Mutating a nanobody against a helix-turn-helix protein

A phenylalanine sits on a short helix of the target, with a pair of glutamates one turn away and a loop rich in basic residues just beyond. The target is a helix-turn-helix domain-containing protein from the Terrabacteria group, and the sequence may be just one domain of it.

Target: MADELEAAFGQVVRQLRESKGMSQEELSFACGRHRTYISLIERGKNSPSMRTLWMLADALGVRPDELVRVTVDRLGG

Starting nanobody: QVQLQESGGGLVQPGGSLRLSCIASGRTSSIYIMGWFRQVPGKERTFVSGITWRSGNTYYVNSVKGRFTISRDRAKNTVYLQMNSLKPEDTAVYYCAALLPGSDDIYWGQGTQVTVSS

Co-folded model of the target and the binder:
């Protein structure tokens, strides 16, 4: 089972990726990662490192603090 | 099973332009995405730009939007990066990269040096 934090973060990543019209594979490529990497993150199966957070934000065209802030908002905090 | 060869790097003054090329050879019929990464000594490779091979959708890191343009010529198995309004912080080794379906790894070229200084 995904942790509540990882699940919330994964949903945020998915929403932003879809709003940019990117496939999971395209975003994985932009992170320099394995083809299924984003799928695992979006399903809450992986907890990203700080480096991964920065790479995701950059690829999605947002600041890293926005990714964290939106994730906090999704958790109700 | 894909080999990538970059060209077009060099030394340029701030505000200048360069055009990078990357030719793919080998089993190129299944290329899914091609693109460019860059690396400053002592740091990790970071994404610059990518293009989906069949559909032509383009992606850019924020720091290069409006200045860099990626394009491809499918007939020549070549991806290009037009780099305009170059800044000293664009100085790096630029690597061509390709993703093929069914491969878990990104294929990399050898890199080409881009140096922006007065």
């Amino acid at each position: 089972m995904a942790d509540e934090l990882e699940a919330a973060f994964g949903q945020v990543v998915r929403q932003l990726r879809e709003s940019k019209g990117m496939s999971q594979e395209e975003l994985s490529f932009a992170c320099g990662r394995h083809r299924t990497y984003i799928s695992l993150i979006e399903r809450g199966k992986n907890s990203p490192s700080m480096r991964t957070l920065w790479m995701l934000a950059d690829a999605l065209g947002v600041r890293p603090d926005e990714l964290v802030r939106v994730t906090v908002d999704r958790l109700g905090g | 099973q894909v080999q990538l060869q970059e060209s077009g790097g060099g030394l340029v003054q701030p505000g200048g332009s360069l055009r990078l090329s990357c030719i793919a050879s080998g089993r190129t019929s299944s290329i899914y995405i091609m693109g460019w990464f860059r690396q400053v000594p002592g740091k990790e490779r970071t994404f610059v730009s990518g293009i989906t091979w069949r559909s032509g959708n383009t992606y850019y890191v924020n720091s290069v939007k409006g200045r860099f343009t990626i394009s491809r010529d499918r007939a020549k198995n070549t991806v290009y990066l037009q780099m305009n309004s170059l800044k000293p912080e664009d100085t790096a080794v630029y690597y061509c990269a390709a993703l093929l379906p069914g491969s878990d790894d990104i294929y990399w070229g050898q890199g080409t040096q881009v140096t922006v200084s007065s």

Nothing here is measured: all structures and effects on binding are computed predictions. Residues are numbered sequentially along each chain, without an antibody numbering scheme. Mutations are always in the binder, and each design is compared with the parent sequence, the best so far. The starting nanobody has no reliable placement on the target.

1. Q: What does I106T in CDR3 do? A: It is predicted to be deleterious. The smaller, more polar threonine leaves the binder without a settled position, so there are no contacts to explain the decline.

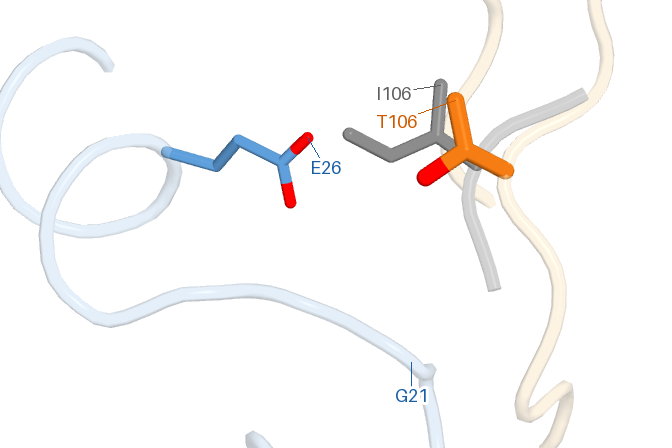
I106T near target G21 and E26, with the old binder overlaid on the new pose; old side chains are gray, new ones orange and target residues blue. Here and below, any dashes link polar atoms that lie close in one sampled model; some don't hold up in repeat predictions, and the text doesn't count them.

2. Q: What follows from G35P in CDR1 with T52N in CDR2? A: Predicted binding is weaker. Proline restricts the backbone and asparagine adds an amide, but the complex remains uncertain and their effects cannot be separated.

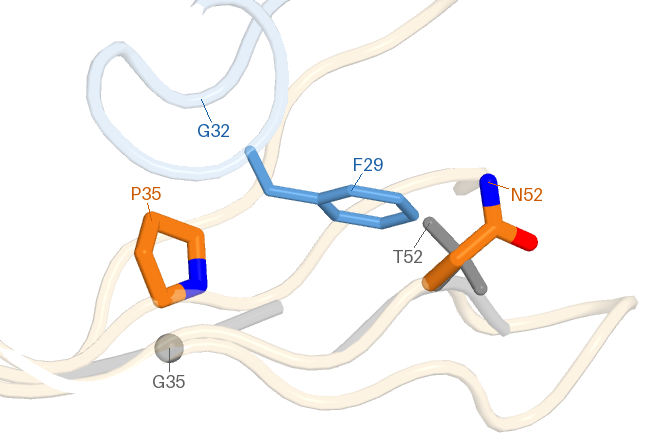
T52N and G35P with target F29 and G32, the old binder overlaid on the new pose.

3. Q: How does Y32F in CDR1 fare? A: Predicted affinity decreases. The ring stays and only its hydroxyl goes, but with neither version reliably docked, no lost hydrogen bond can be identified.

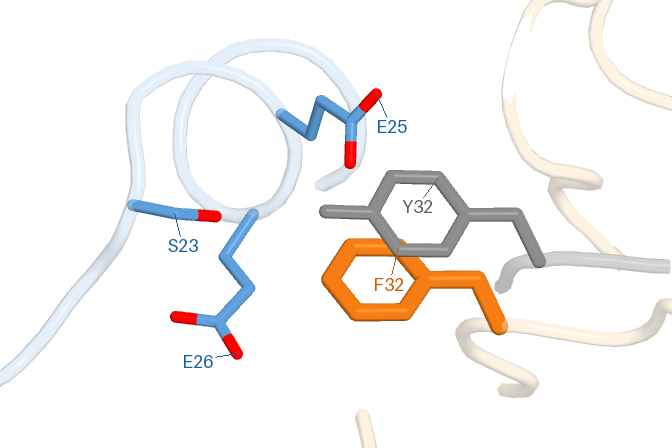
Y32F with target S23, E25 and E26.

4. Q: What is the effect of Y59N in CDR2? A: It is predicted to be neutral. Exchanging the ring for a small amide leaves the placement unresolved, and the parent sequence stays.

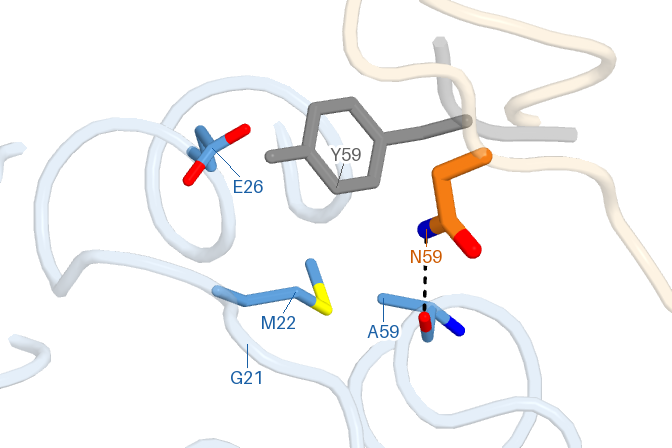
Y59N with target G21, M22, E26 and A59.

5. Q: What about Y32R in CDR1 with A97M and G102W in CDR3? A: Together they are predicted to be deleterious. The added charge and bulk produce no dependable interface, and no single mutation can be blamed.

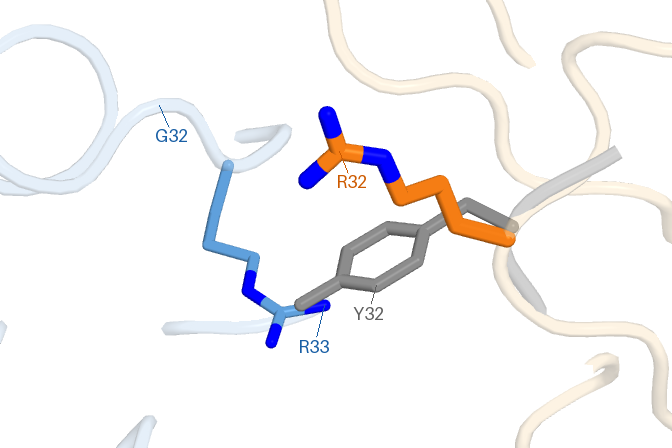
Y32R with target G32 and R33, the old binder overlaid on the new pose.

6. Q: What does T52Y in CDR2 do? A: Predicted binding is weaker. An aromatic ring replaces a small side chain, but the binder still has no clear position from which to read a cause.

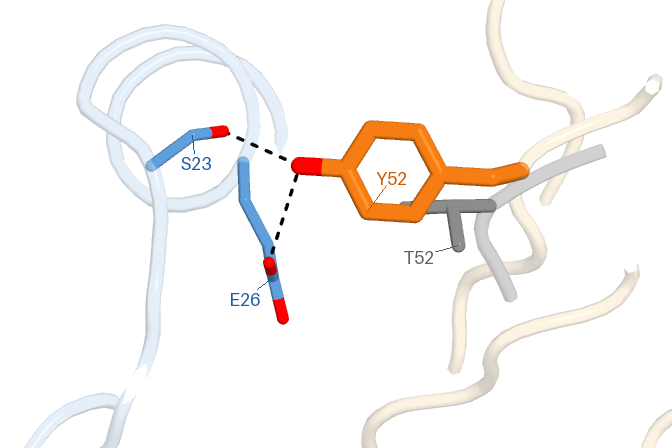
T52Y with target S23 and E26.

7. Q: What follows from P101R, D104G and I106L in CDR3? A: Predicted affinity increases greatly, and this becomes the parent sequence. A defined complex appears. Binder R101 makes a hydrogen bond involving backbone with target R35, binder G104 pairs backbone to backbone with that same arginine, and binder L106 rests against target F29 and G32. Losing a proline and gaining a glycine may let CDR3 follow the target loop, while leucine offers the phenylalanine a nonpolar partner. The credit belongs to the three jointly.

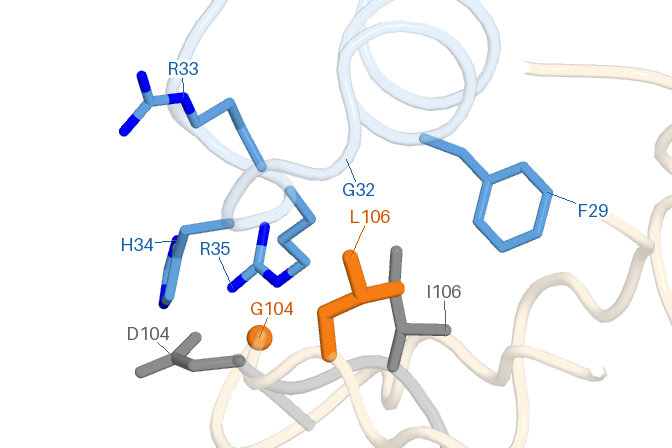
I106L and D104G with target F29, G32, R33, H34 and R35.

8. Q: How does Y59L in CDR2 fare? A: It is predicted to be beneficial and is carried forward. The tyrosine lies against target M22 and E26 and hydrogen-bonds to the E26 backbone. Leucine keeps both neighbors and gives up the bond. A compact nonpolar side chain may simply fit better beside the methionine.

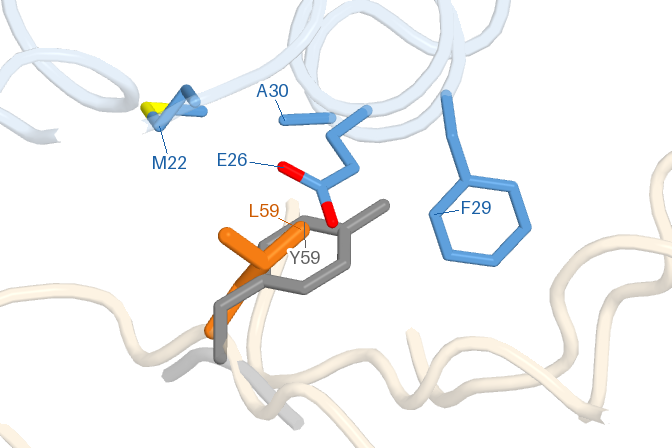
Y59L with target M22, E26, F29 and A30.

9. Q: What is the effect of I33Y, M34F and G35L in CDR1? A: Predicted binding is much weaker. In the parent sequence, I33 sits against target E25, E26 and F29, while binder M34 and G35 only graze F29. With all three enlarged, the binder loses its defined position. Crowding around the target's ring is a plausible cause.

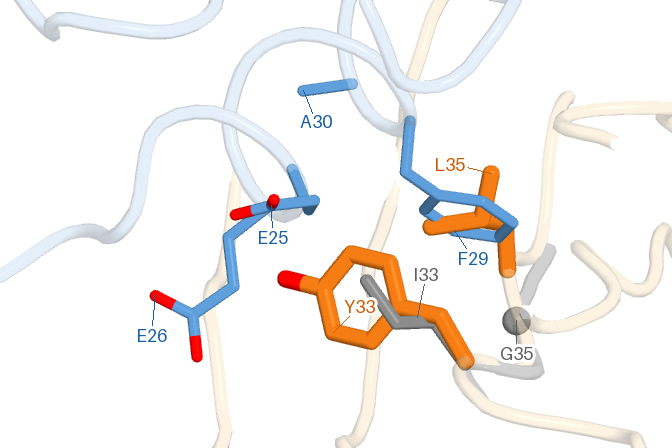
I33Y and G35L overlaid on the parent's pose, with target E25, E26, F29 and A30.

10. Q: What about G50E and L59G in CDR2 with A97T in CDR3? A: Predicted affinity decreases sharply, and the complex becomes uncertain. Binder G50 and A97 border target F29 in the parent sequence, and both become larger and more polar. Meanwhile, L59G removes the side chain covering target M22 and E26. Any of these could contribute.

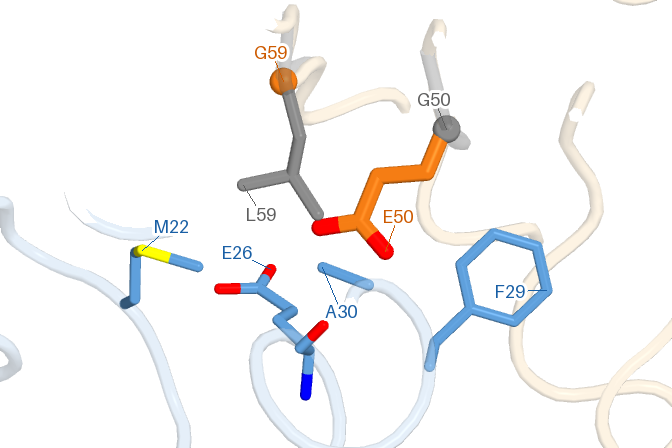
L59G and G50E overlaid on the parent's pose, with target M22, E26, F29 and A30.

11. Q: What do G35P in CDR1 and L99R and G104R in CDR3 do? A: They are predicted to be strongly deleterious. Beforehand, binder G35 brushes target F29, L99 contacts target F29 and R35, and G104 bonds to the R35 backbone. Afterward, no placement is reliable. Replacing the glycines may cost space or flexibility, and the arginines add positive charge near a basic loop, but the causes are entangled.

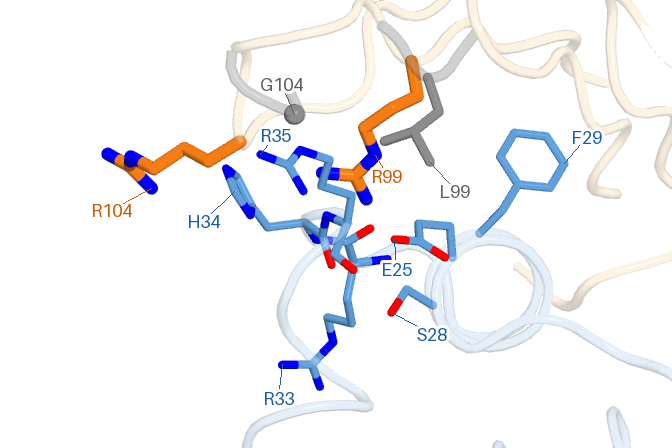
L99R and G104R overlaid on the parent's pose, with target E25, S28, F29, R33, H34 and R35.

12. Q: How does T52L in CDR2 fare? A: Predicted binding is weaker. Both threonine and leucine lie against target E26, so the contacts do not explain the difference. A small polar residue may suit the glutamate's surroundings better.

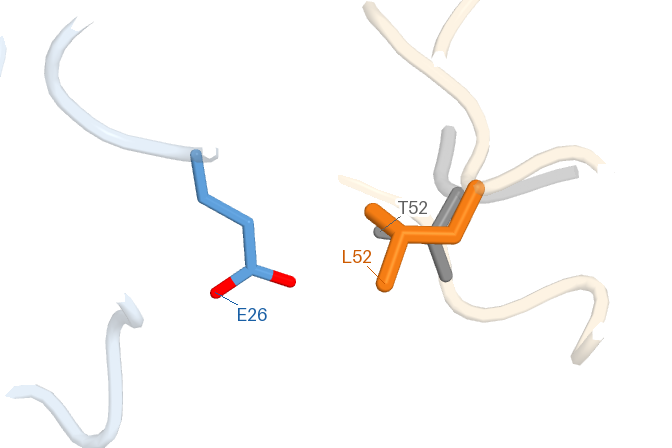
T52L with target E26.

13. Q: What follows from G50K in CDR2? A: Predicted affinity decreases greatly. Where glycine only skims target F29, lysine presses against F29 and E26 and forms a salt bridge with E26. Binder T52 gains a hydrogen bond to that glutamate, but both T52 and L59 lose their packing against it. The long side chain seems to disturb an existing fit, at a cost the salt bridge does not repay.

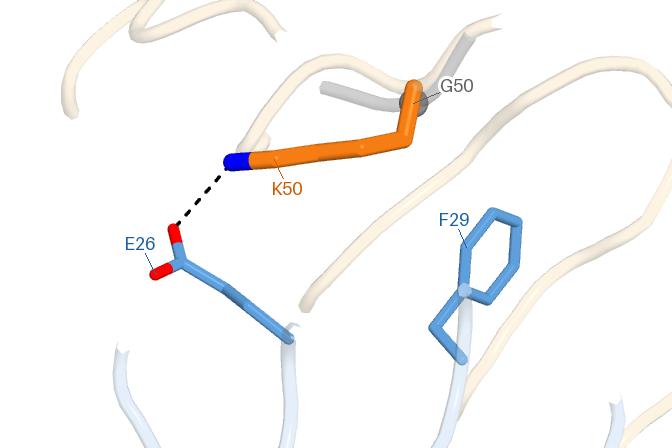
G50K with target E26 and F29.

14. Q: What is the effect of L99F and G102H in CDR3? A: The pair is predicted to be highly deleterious. In the parent sequence, L99 meets target F29 and R35, and G102 lightly touches R35. With rings at both positions the binder no longer docks convincingly, perhaps because one or both are too bulky.

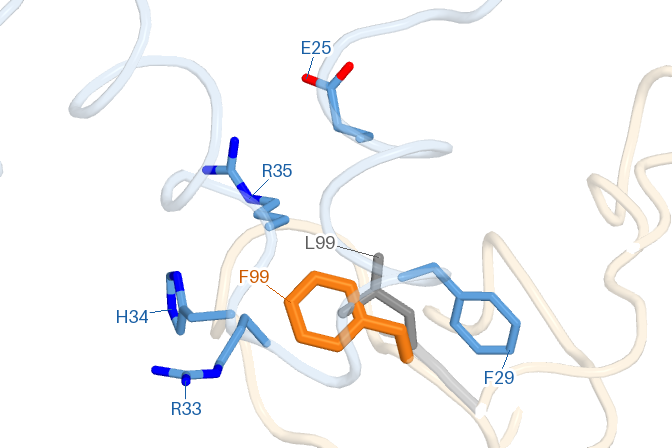
L99F overlaid on the parent's pose, with target E25, F29, R33, H34 and R35.

15. Q: What about L99R with D105N in CDR3? A: Predicted affinity is essentially unchanged, so the parent sequence stays. Arginine gives up the leucine's contact with target F29, keeps R35, and hydrogen-bonds to target S28 and the R33 backbone. Binder position 105 grazes target H34 either way, while binder S103 loses its backbone hydrogen bond to H34. Gains and losses may cancel. This also suggests that L99R alone does not account for design 11.

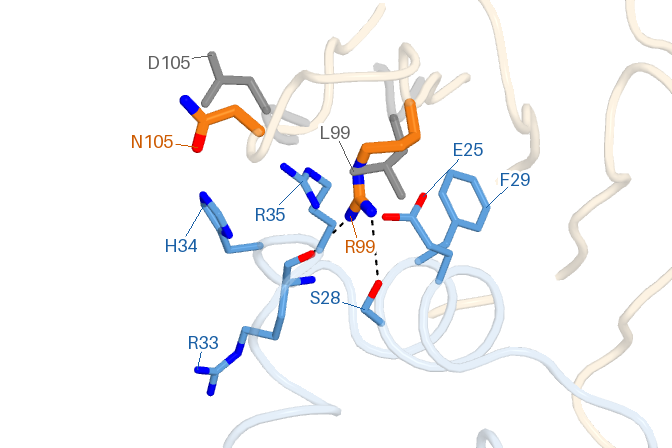
L99R and D105N with target E25, S28, F29, R33, H34 and R35.

16. Q: What does N57K in CDR2 do? A: It is predicted to be neutral and is not adopted here. Asparagine hardly reaches target E26, whereas lysine lies along it, forms a salt bridge and hydrogen-bonds to the backbone of target G21. The charges match, but exposed ion pairs often earn little because they compete with water.

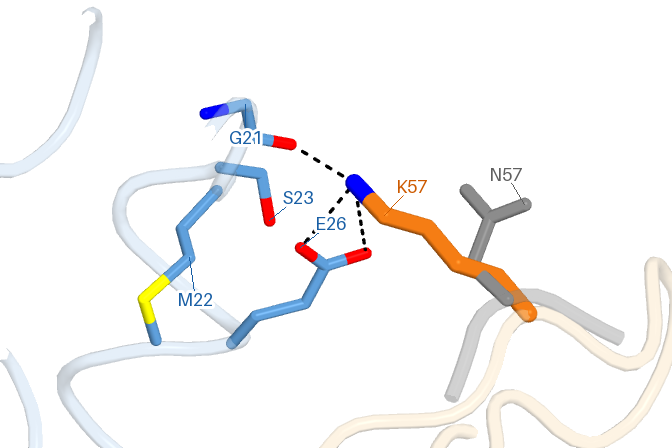
N57K with target G21, M22, S23 and E26.

17. Q: How does L99G in CDR3 fare? A: Predicted binding is stronger, and this becomes the parent sequence. The leucine's packing against target F29 and R35 shrinks to a faint touch on F29, and binder G104 loses its backbone bond to R35. These losses do not explain the gain. Glycine may relieve crowding or let the loop relax.

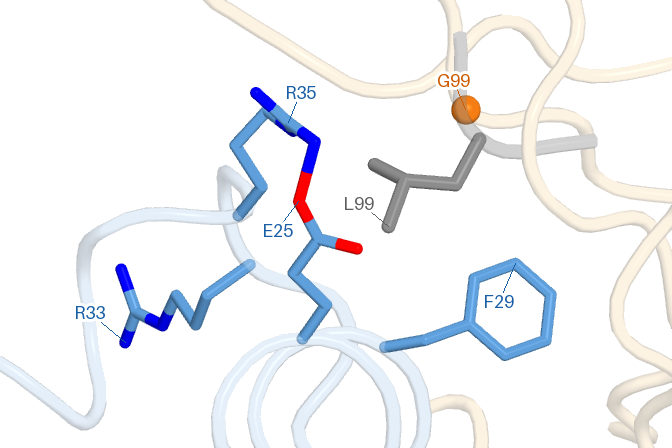
L99G with target E25, F29, R33 and R35.

18. Q: What follows from N57K in CDR2 with L100D in CDR3? A: Predicted affinity increases, and both are carried forward. Lysine repeats its contacts with target E26 and G21 from design 16. Binder L100 has no consistent target contact, but aspartate just reaches target R35, and binder G104 regains its backbone bond to R35. A negative charge may suit this basic loop. The earlier neutral prediction for N57K points toward L100D, but the parent sequence has since changed and L100D is never tested alone.

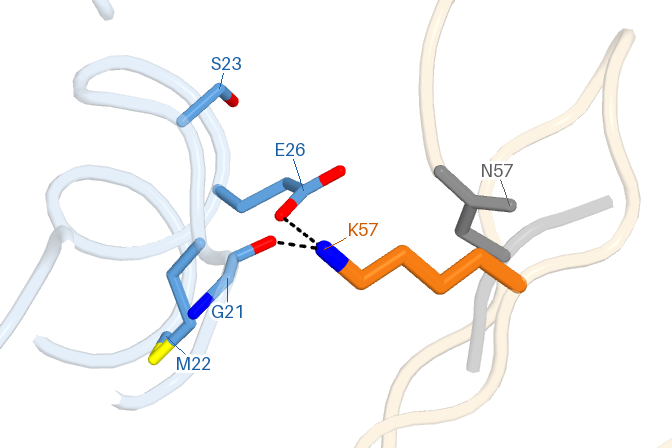
N57K with target G21, M22, S23 and E26.

19. Q: What is the effect of L59P in CDR2? A: Predicted binding is far weaker. Leucine covers target M22 and E26, whereas proline only brushes M22. Across the interface, binder S103 loses its backbone hydrogen bond to target H34. Proline probably fills the space poorly and may distort the binder's strand.

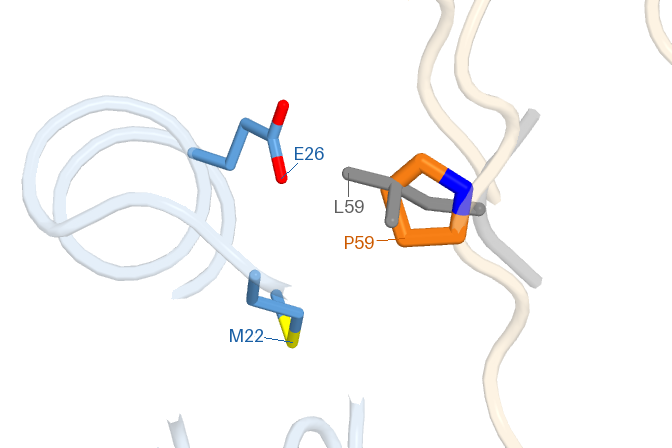
L59P with target M22 and E26.

The best overall is design 18, which carries N57K, Y59L, L99G, L100D, P101R, D104G and I106L. Its interface is modelled with confidence, and its predicted binding is far stronger than that of the starting nanobody.

Final nanobody: QVQLQESGGGLVQPGGSLRLSCIASGRTSSIYIMGWFRQVPGKERTFVSGITWRSGKTLYVNSVKGRFTISRDRAKNTVYLQMNSLKPEDTAVYYCAAGDRGSGDLYWGQGTQVTVSS

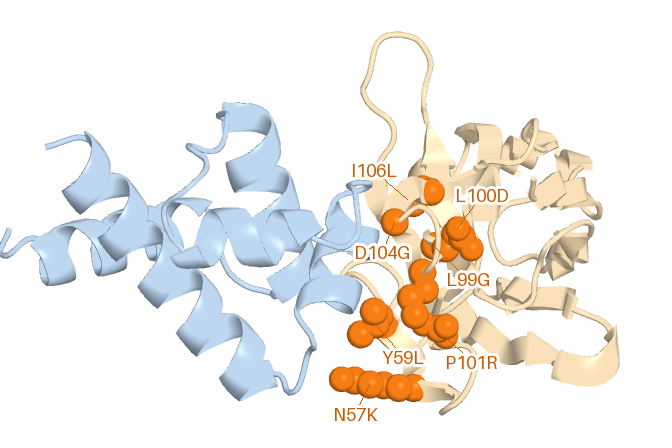
The whole final complex, with the target pale blue, the binder pale orange and side chains that differ from the start as orange spheres.

What does this target want? The predictions favor a roomy nonpolar cradle for target F29, formed by binder I33, A97 and L106 with framework residues F37 and F47. They favor keeping binder positions 35 and 50 as glycine, and prefer glycine to leucine at 99.

At target H34 and R35, the favored CDR3 offers backbone hydrogen bonds through S103 and G104, with R101 alongside and D100 nearby. Binder Y32 also lies against target E25 and R35.

At target M22 and E26, the predictions favor leucine at binder position 59 and the small, polar threonine at 52. Lysine at 57 can pair with target E26, though it shows no predicted gain alone. Framework E44 forms a salt bridge with target R51, an interaction these designs never test.

The predictions disfavor proline at 59, leucine at 52, lysine at 50, and combinations that add bulk around target F29 or R35. Here, a new salt bridge or hydrogen bond appears to matter less than preserving the fit around it.